Recognition of a BRO family protein by a designed minibinder

The starting design was a 63-residue minibinder that lay against its target, a BRO family protein, through one strand and one helix. Every structure and binding outcome described here was computed, not measured.

Target sequence: MSDLKLFEEKAVRSVWNEQEDKWYFSIVDVVEVLTESHNPQVYWRVLKKRLLAEGNQTVTNCNGLKMMAPDGKMRMTDVANTEQLLRLIQSIPSPKAEPFKQWLAQIGAERIAEIENPELAQARISTSQN

Starting binder: PRSFYAPFREEERGNPFIIRFSLTVTVDGGEITEEDEAIAFFFRLLFLVYPILRALELERERQ

Folding the sequences together gives this model.
């Protein structure tokens, strides 16, 4: 009946930092999801260089953490906390991502309205699963 | 009629924690179109960003 036309599985490594009470995420894993790049490590290296040249403060504040690589070894991996990651997503030049970036910006505006008007938060409850 | 099915799962594996999700697109007859691919791309980004936004909200509730 229905034919499968597209199947993807994605994984993003993350860790909870107890000192900061913040989640940190592997940037290259996120880049792989965002860009469909065959080599997300190279993509991130090029993007990072460009953003640094532009004076991007999000990139200058990114740190490395040792995370388990697919080969089972711990390797230094650039990570970003939640706020840094959302800013980085907005910085990636992708025409295909533009509708999503606009939607994400609208959610930010509506979240501010939810603080001022809680009834809007209740009306926004929805699920996209199953 | 077209349908999108995107199961979303989060898994905890000690430290680090791995966020996993999958996206499937099925159609009743016909070929996948550019519009279908754009919609799938949108949901792919949504499933990436949703746990990040959720984590941010939980971080702020604790502060």
């Amino acid at each position: 009946m229905s034919d499968l036309k597209l199947f993807e599985e994605k994984a993003v490594r993350s860790v909870w930092n107890e000192q900061e009470d913040k989640w940190y995420f592997s940037i290259v894993d996120v880049v792989e999801v965002l860009t469909e790049s065959h080599n997300p490590q190279v993509y991130w290296r090029v993007l990072k260089k460009r953003l640094l040249a532009e004076g991007n403060q999000t990139v200058t504040n990114c740190n490395g953490l040792k995370m388990m690589a697919p080969d089972g070894k711990m390797r230094m991996t650039d990570v970003a906390n939640t706020e840094q990651l959302l800013r980085l997503i907005q910085s990636i030049p992708s025409p295909k991502a533009e509708p999503f970036k606009q939607w994400l910006a609208q959610i930010g505006a509506e979240r501010i309205a939810e603080i001022e008007n809680p009834e809007l938060a209740q009306a926004r409850i929805s699920t996209s699963q199953n | 009629p077209r349908s999108f099915y995107a199961p979303f799962r989060e898994e905890e594996r000690g430290n680090p924690f791995i966020i996993r999700f999958s996206l499937t697109v099925t159609v009743d007859g016909g070929e996948i179109t550019e519009e279908d691919e754009a919609i799938a791309f949108f949901f792919r980004l949504l499933f990436l960003v949703y746990p990040i936004l959720r984590a941010l909200e939980l971080e702020r509730e604790r502060q």

The binder's third strand, from Phe17 to Val27, paired through backbone hydrogen bonds with the target segment from Ser14 back to Asp3. Alongside it, the binder's helix set Leu45, Leu48, Val49 and Ile52 against a nonpolar surface that included target Val30, Leu34, Leu85 and Phe100. Binder Arg44 formed salt bridges with target Glu8 and Glu36, and binder Glu59 lay against target Trp16 and Trp23. Each variant was made from the best binder so far, called the reference, and compared with it.

1. With Ile18Tyr + Ile19Pro + Phe43Tyr, the predicted affinity for the target fell. In the reference, binder Ile18 touched target Ala11, binder Ile19 paired with the backbone of target Val12, and binder Phe43 had no steady partner. The variant could not be placed reliably. Proline lacks the amide hydrogen used in strand pairing, which makes it a likely cause, although it was not tested alone.

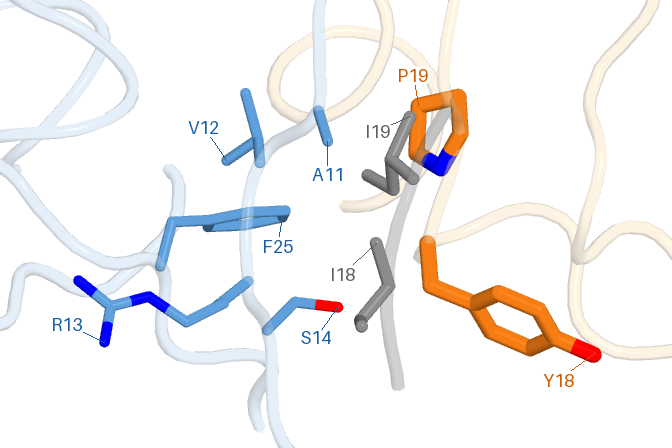
Ile19Pro and Ile18Tyr laid onto the reference pose near target Ala11, Val12 and Phe25, with old side chains gray, new ones orange and target residues blue. In every panel, a dashed line is a polar contact in that particular model; the text follows the consensus of the predictions, so the two can differ.

2. Modeling suggested that Asn15Tyr + Thr24Phe + Leu46Val loosened binding. Binder Asn15 had only grazed the target, whereas binder Thr24 had rested on target Leu4, and binder Leu46 on target Phe100 and Trp103. No dependable pose emerged, so crowding by the new rings and poorer reach by the shorter valine remained conjectures.

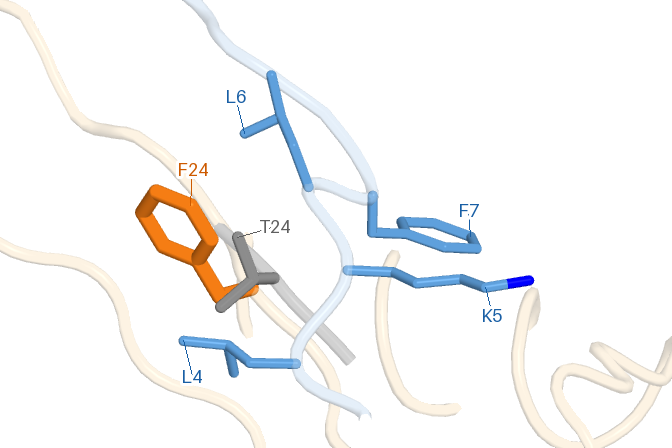
Thr24Phe beside target Leu4, Lys5, Leu6 and Phe7.

3. For the binder carrying Ile19Phe + Asp28Arg, association was predicted to be disfavored relative to the reference. Binder Ile19 had lain against target Phe25, and binder Asp28 had hydrogen-bonded to target Ser2. A phenyl ring may have fitted less well than the branched, strand-favoring isoleucine, but the modeled complex was too uncertain to show this.

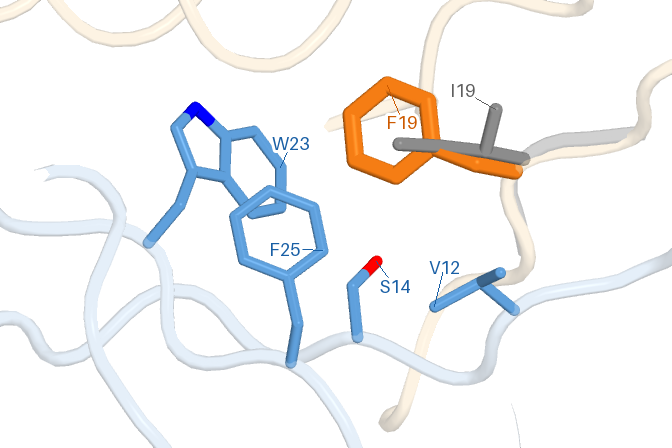
Ile19Phe near target Val12, Trp23 and Phe25.

4. With Asn15Asp + Phe41Met in place, computed binding was weaker than for the reference. The ring of binder Phe41 had covered target Glu36, Lys96 and Ala97, while binder Asn15 lay at the margin. Flexible methionine may have replaced that broad surface poorly, though its contacts could not be established.

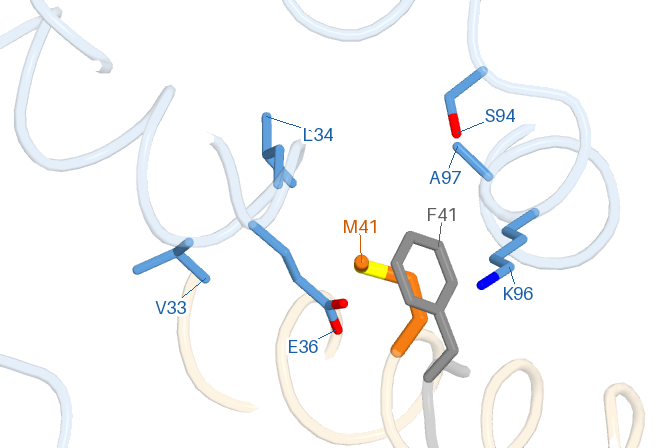
Phe41Met near target Glu36, Lys96 and Ala97.

5. The predicted effect of Thr26Asn + Phe41Leu + Arg44Trp on binding was unfavorable. The substitutions replaced a threonine lying on target Asp3 and Leu4, the ring at binder position 41, and the arginine bridging target Glu8 and Glu36. No trustworthy pose resulted, but neutral tryptophan cannot form those salt bridges, which plausibly contributed.

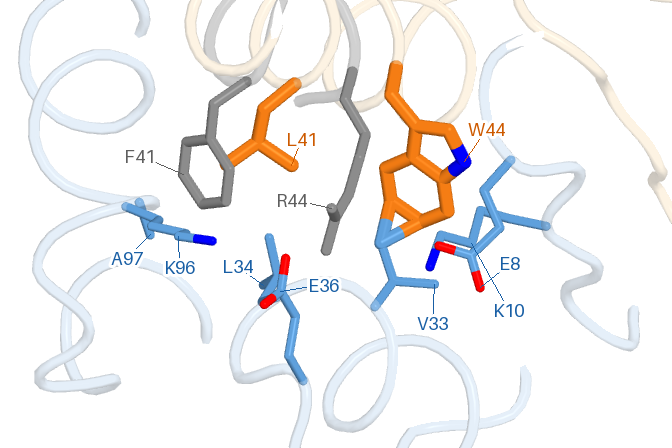
Arg44Trp and Phe41Leu near target Glu8, Val33, Glu36 and Lys96.

6. With Pro16Thr + Arg20Thr + Asp28Arg, the target was predicted to be engaged better than by the reference. Binder Pro16 and Arg20 had made only glancing contact. In a shifted pose, binder Thr16 met target Arg13 and Met68 and hydrogen-bonded to the latter's backbone, while binder Thr20 rested on target Glu9, which also gained a hydrogen bond from binder Ser22. Binder position 28 lost its bond to target Ser2. Threonine suits strands and, unlike proline, can donate hydrogen bonds, a plausible though unisolated source of the gain. All three substitutions were carried forward.

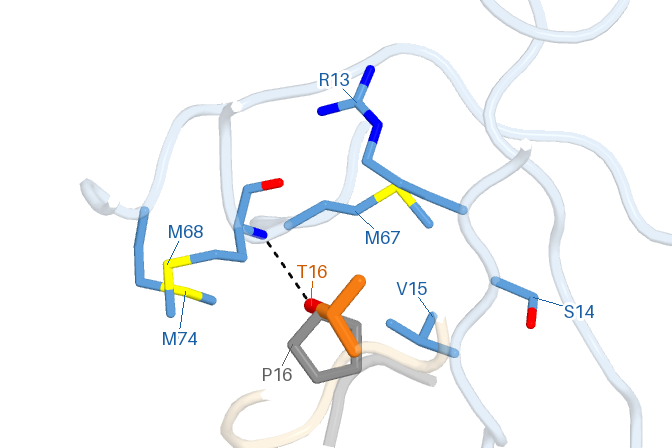
Pro16Thr beside target Arg13, Val15 and Met68.

7. With Pro51Ala, the predicted affinity rose. Both residues only brushed target Phe25, so direct contact did not explain the gain. Proline interrupts a helix's hydrogen bonding, and alanine probably allowed a more regular helix while remaining small. Elsewhere, binder Phe21 and Thr24 settled onto target Lys10 and Leu4, although binder Arg44 lost its bridge to target Glu36. This variant became the reference.

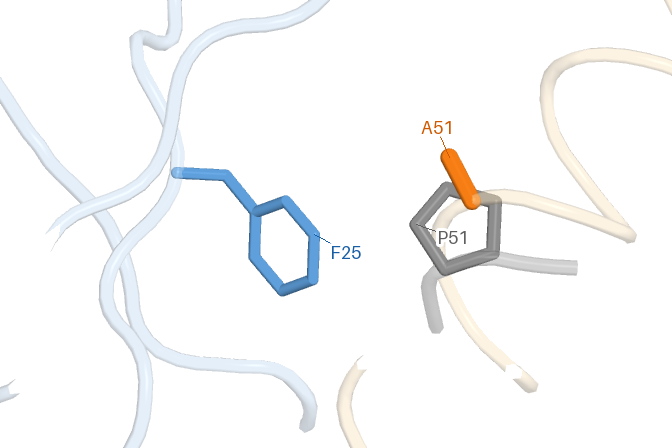
Pro51Ala near target Phe25.

8. The modeled complex suggested that Ile18Trp + Thr24His + Val27Tyr loosened binding greatly. Binder Trp18 added target Ala11 to an existing contact with target Arg13, and binder His24 met target Phe7 instead of Leu4. The backbone bond of binder position 27 moved from target Asp3 to Leu4, and binder Val25 lost its bond to target Lys5. The bulkier side chains appeared to have pulled the strand's end out of alignment.

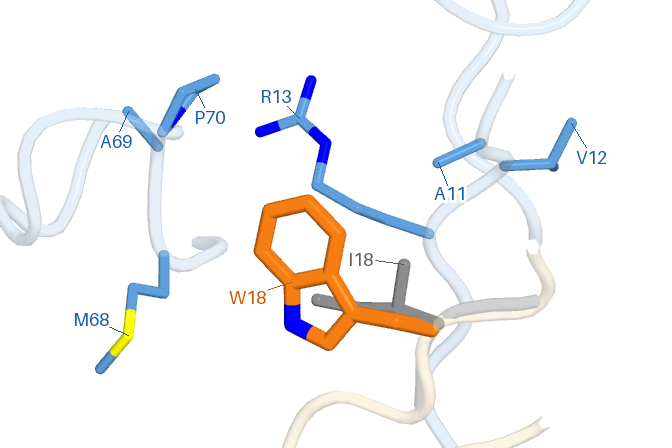
Ile18Trp near target Ala11, Arg13 and Met68.

9. For the binder carrying Tyr5Glu, computed association was less favorable than for the reference. Neither residue, on the binder's first strand, held any steady contact with the target, and the only loss was between binder Thr24 and target Leu4. The contacts explained little; an effect on the binder's own fold was possible.

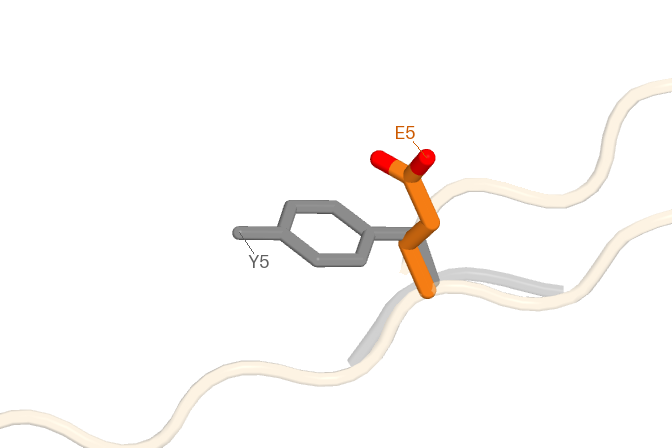
Tyr5Glu, with no target residue close enough to be drawn.

10. With Glu31Asp + Ala51Phe + Arg60Ile in place, predicted binding was far weaker than for the reference. Binder Asp31 kept the salt bridge to target Lys5, and binder position 60 remained without a partner. Binder Phe51 reached target Val12 and Phe25, yet binder Asn15 and Thr16 lost contacts with target Lys66 and Met68. The large ring may have acted as a wedge where alanine had fitted.

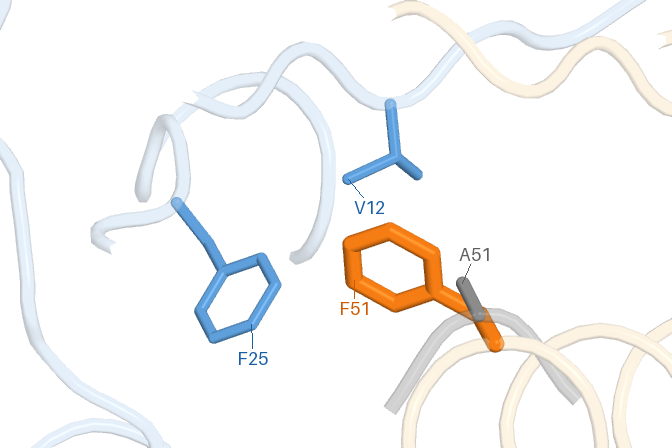
Ala51Phe beside target Val12 and Phe25.

11. The computed effect of Thr20Ser + Phe41Leu + Glu59Asp was unfavorable. Binder Ser20 touched target Ala11 instead of Glu9. Binder Leu41 scarcely reached target Lys96, where phenylalanine had covered both it and target Leu34. Binder Asp59 stayed on target Trp16 and Trp23 but lost target Lys22. Each new side chain was smaller, and the cost may have been shared.

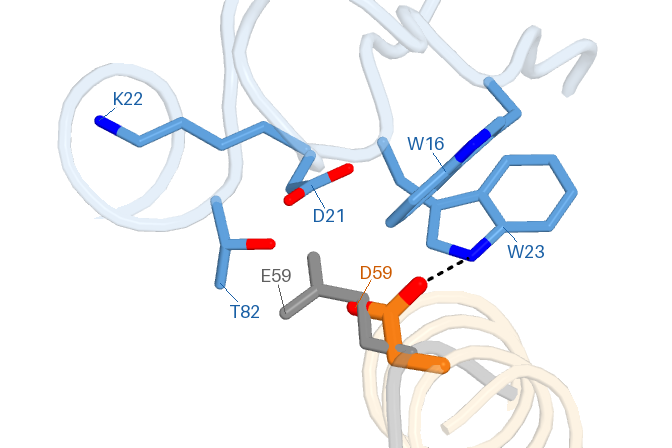
Glu59Asp near target Trp16, Lys22 and Trp23.

12. With Arg44Ala + Arg60Leu, the target was engaged far worse in the model than by the reference. Binder Arg44, despite lying near the like charge of target Lys10, had bridged to target Glu8 and hydrogen-bonded to the backbone of target Val33 and Thr35. Alanine kept none of this. Since binder position 60 had no steady contact before or after, the loss at position 44 was the likelier cause.

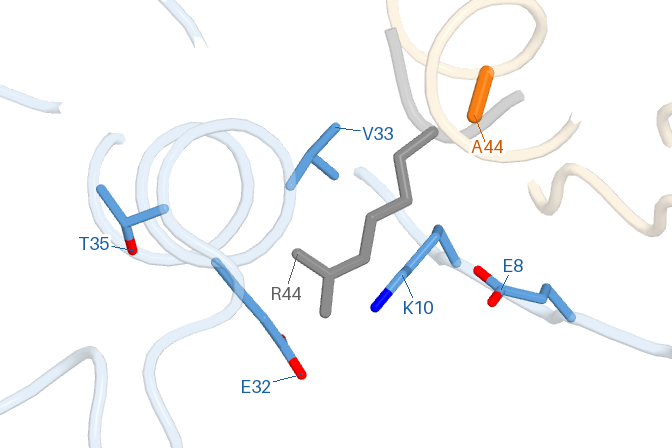
Arg44Ala near target Glu8, Lys10, Val33 and Thr35.

13. With Val27Arg, the predicted affinity dropped. Binder Val27 had paired with the backbone of target Asp3 and leaned on target Lys5. Arginine paired with target Leu4 instead and gave up the lysine contact. A compact, strand-favoring side chain seemed better suited here than a long one bearing the same charge as that lysine.

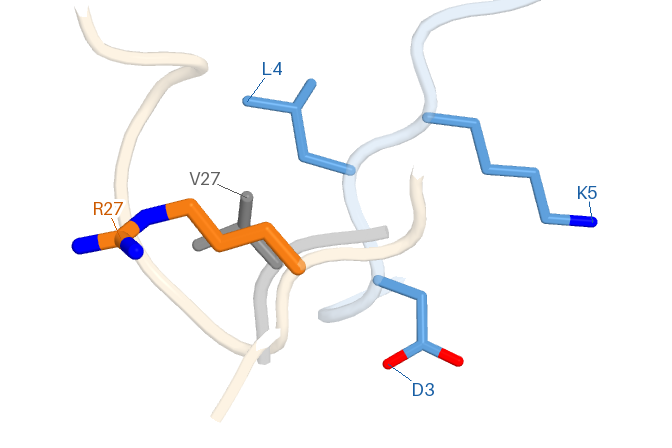
Val27Arg beside target Asp3, Leu4 and Lys5.

14. The modeled complex suggested that Leu23His loosened binding markedly. Histidine kept leucine's backbone pairing and packing with target Glu8 and even added a hydrogen bond to it. Farther along, however, binder Val25 lost its bond to target Lys5 and its packing against target Leu6. The polar ring apparently unsettled the neighboring strand at a cost that the new bond did not repay.

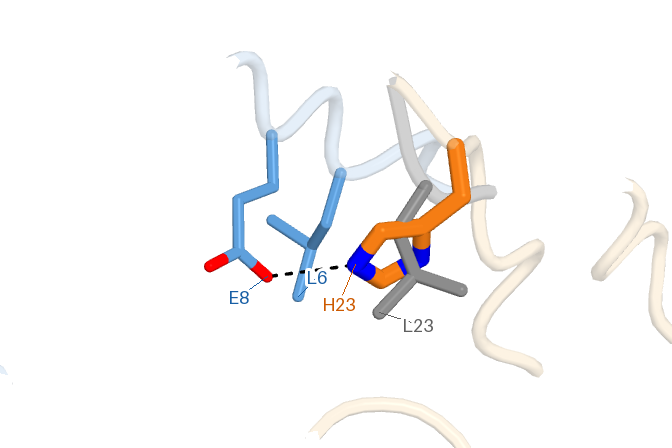
Leu23His near target Leu6 and Glu8.

15. For the binder carrying Val25Ile + Thr26Gly + Ile32Gln, association was predicted to be strongly disfavored. Binder Ile25 lost the backbone bond to target Leu6, and binder Gly26 retained little of threonine's contact with target Asp3 and Leu4. Binder Gln32 left target Lys5 and Leu6 for Phe7, to which binder Leu23 now paired. The strand appeared to have slipped, perhaps helped by glycine's flexibility and the loss of a nonpolar loop residue.

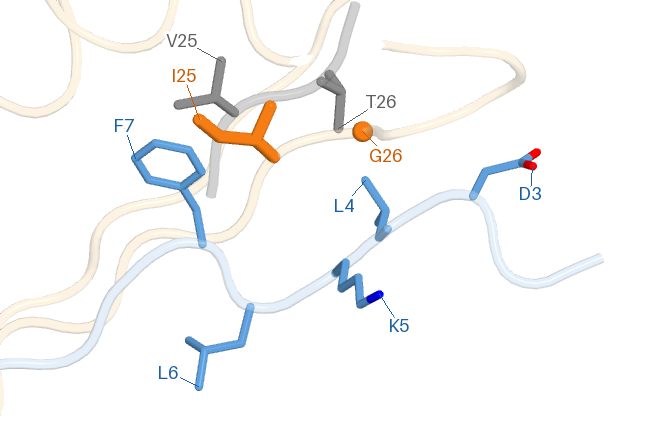
Val25Ile and Thr26Gly along the target segment from Asp3 to Phe7.

16. With Asn15Tyr + Thr16Tyr + Phe21Arg in place, binding was expected to be much weaker than for the reference. Binder Asn15 and Thr16 had hydrogen-bonded to the backbone of target Lys66 and Met68, and binder Phe21 had rested on target Lys10. The variant's position could not be resolved. Crowding by the tyrosines and repulsion between arginine and target Lys10 were both possible.

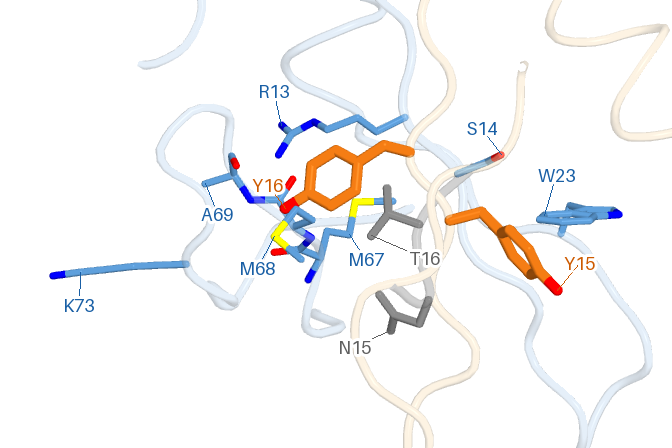
Asn15Tyr and Thr16Tyr laid onto the reference pose near target Arg13, Met67 and Met68.

17. The predicted effect of Thr16Pro + Arg28Asp + Leu58Arg was highly unfavorable. Restoring proline removed the hydrogen bond and packing with target Met68, and binder Arg13 and Asn15 lost nearby contacts. Binder position 28 exchanged contact with target Asp3 for a bond to the backbone of target Met1, while binder Arg58 stayed on target Trp23. The result supported a role for binder Thr16 without isolating it.

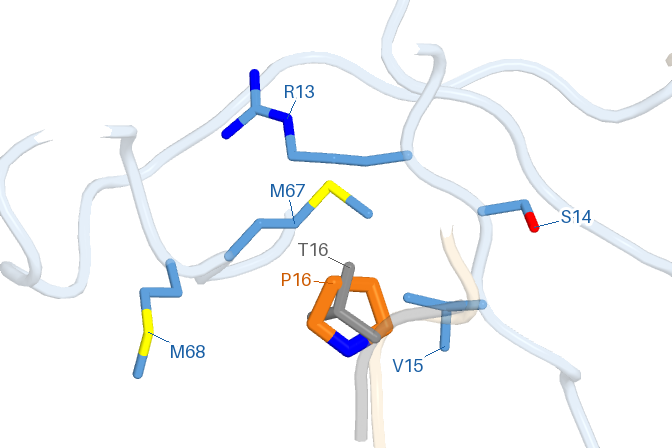
Thr16Pro near target Arg13, Met67 and Met68.

18. With Glu12Val + Phe21Met, the target was predicted to be engaged better than by the reference. Binder position 12, on the second strand, had no steady target contact in either form. Binder Met21 kept the backbone bond to target Lys10 but lost phenylalanine's packing against it. The contacts did not explain the gain, though valine's preference for strands or methionine's adaptability may have helped. Both substitutions were kept.

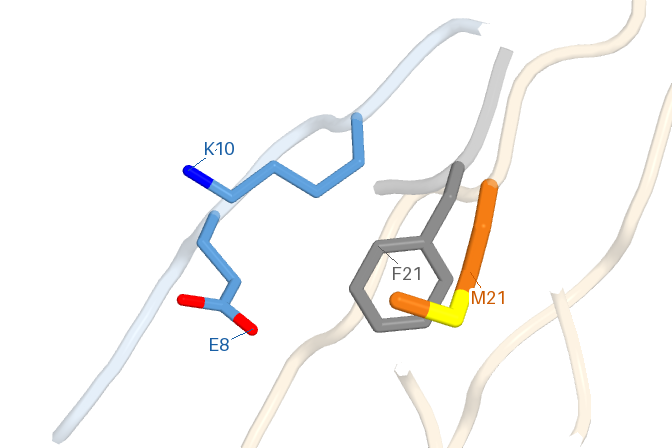
Phe21Met beside target Glu8 and Lys10.

The best design overall was variant 18, which carried Glu12Val + Pro16Thr + Arg20Thr + Phe21Met + Asp28Arg + Pro51Ala. It was predicted to bind far better than the starting design, and its interface was modeled with confidence.

Final binder: PRSFYAPFREEVRGNTFIITMSLTVTVRGGEITEEDEAIAFFFRLLFLVYAILRALELERERQ

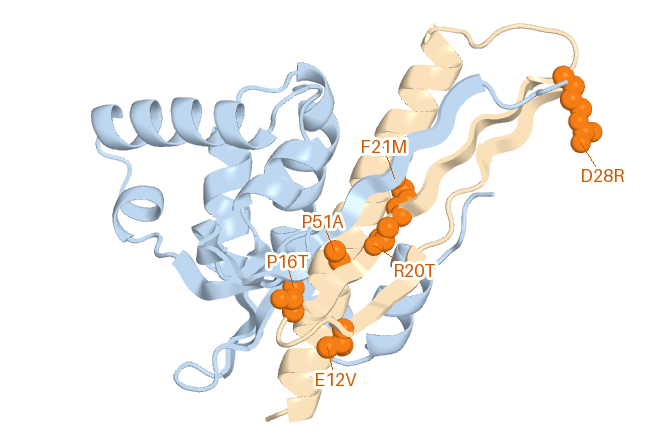
The final complex, with the target pale blue, the binder pale orange and side chains that differ from the start as orange spheres.

The predictions favored a binder strand paired along the target from Asp3 to Ser14, with mostly compact side chains. Binder positions 16 and 20 did well as threonine, though only tested in combination, and position 21 accepted phenylalanine or methionine. Single substitutions supported nonpolar leucine at binder position 23 and valine at 27. Variants that put proline, glycine or new aromatic rings into this strand all fared worse, and altered pairing near the target's N terminus repeatedly accompanied losses.

On the binder's helix, the predictions favored a small, helix-forming alanine at 51 and, on evidence from combined substitutions, phenylalanine at 41 and arginine at 44 to meet target Glu8 and the nearby backbone. Binder Leu45, Leu48, Val49 and Ile52 covered the target's nonpolar surface but were never varied. Away from the interface, binder Tyr5 was preferred to glutamate. The changes to avoid were those that trimmed the helix's contacting side chains or gained a local contact at the expense of strand pairing or the contacts around target Met68.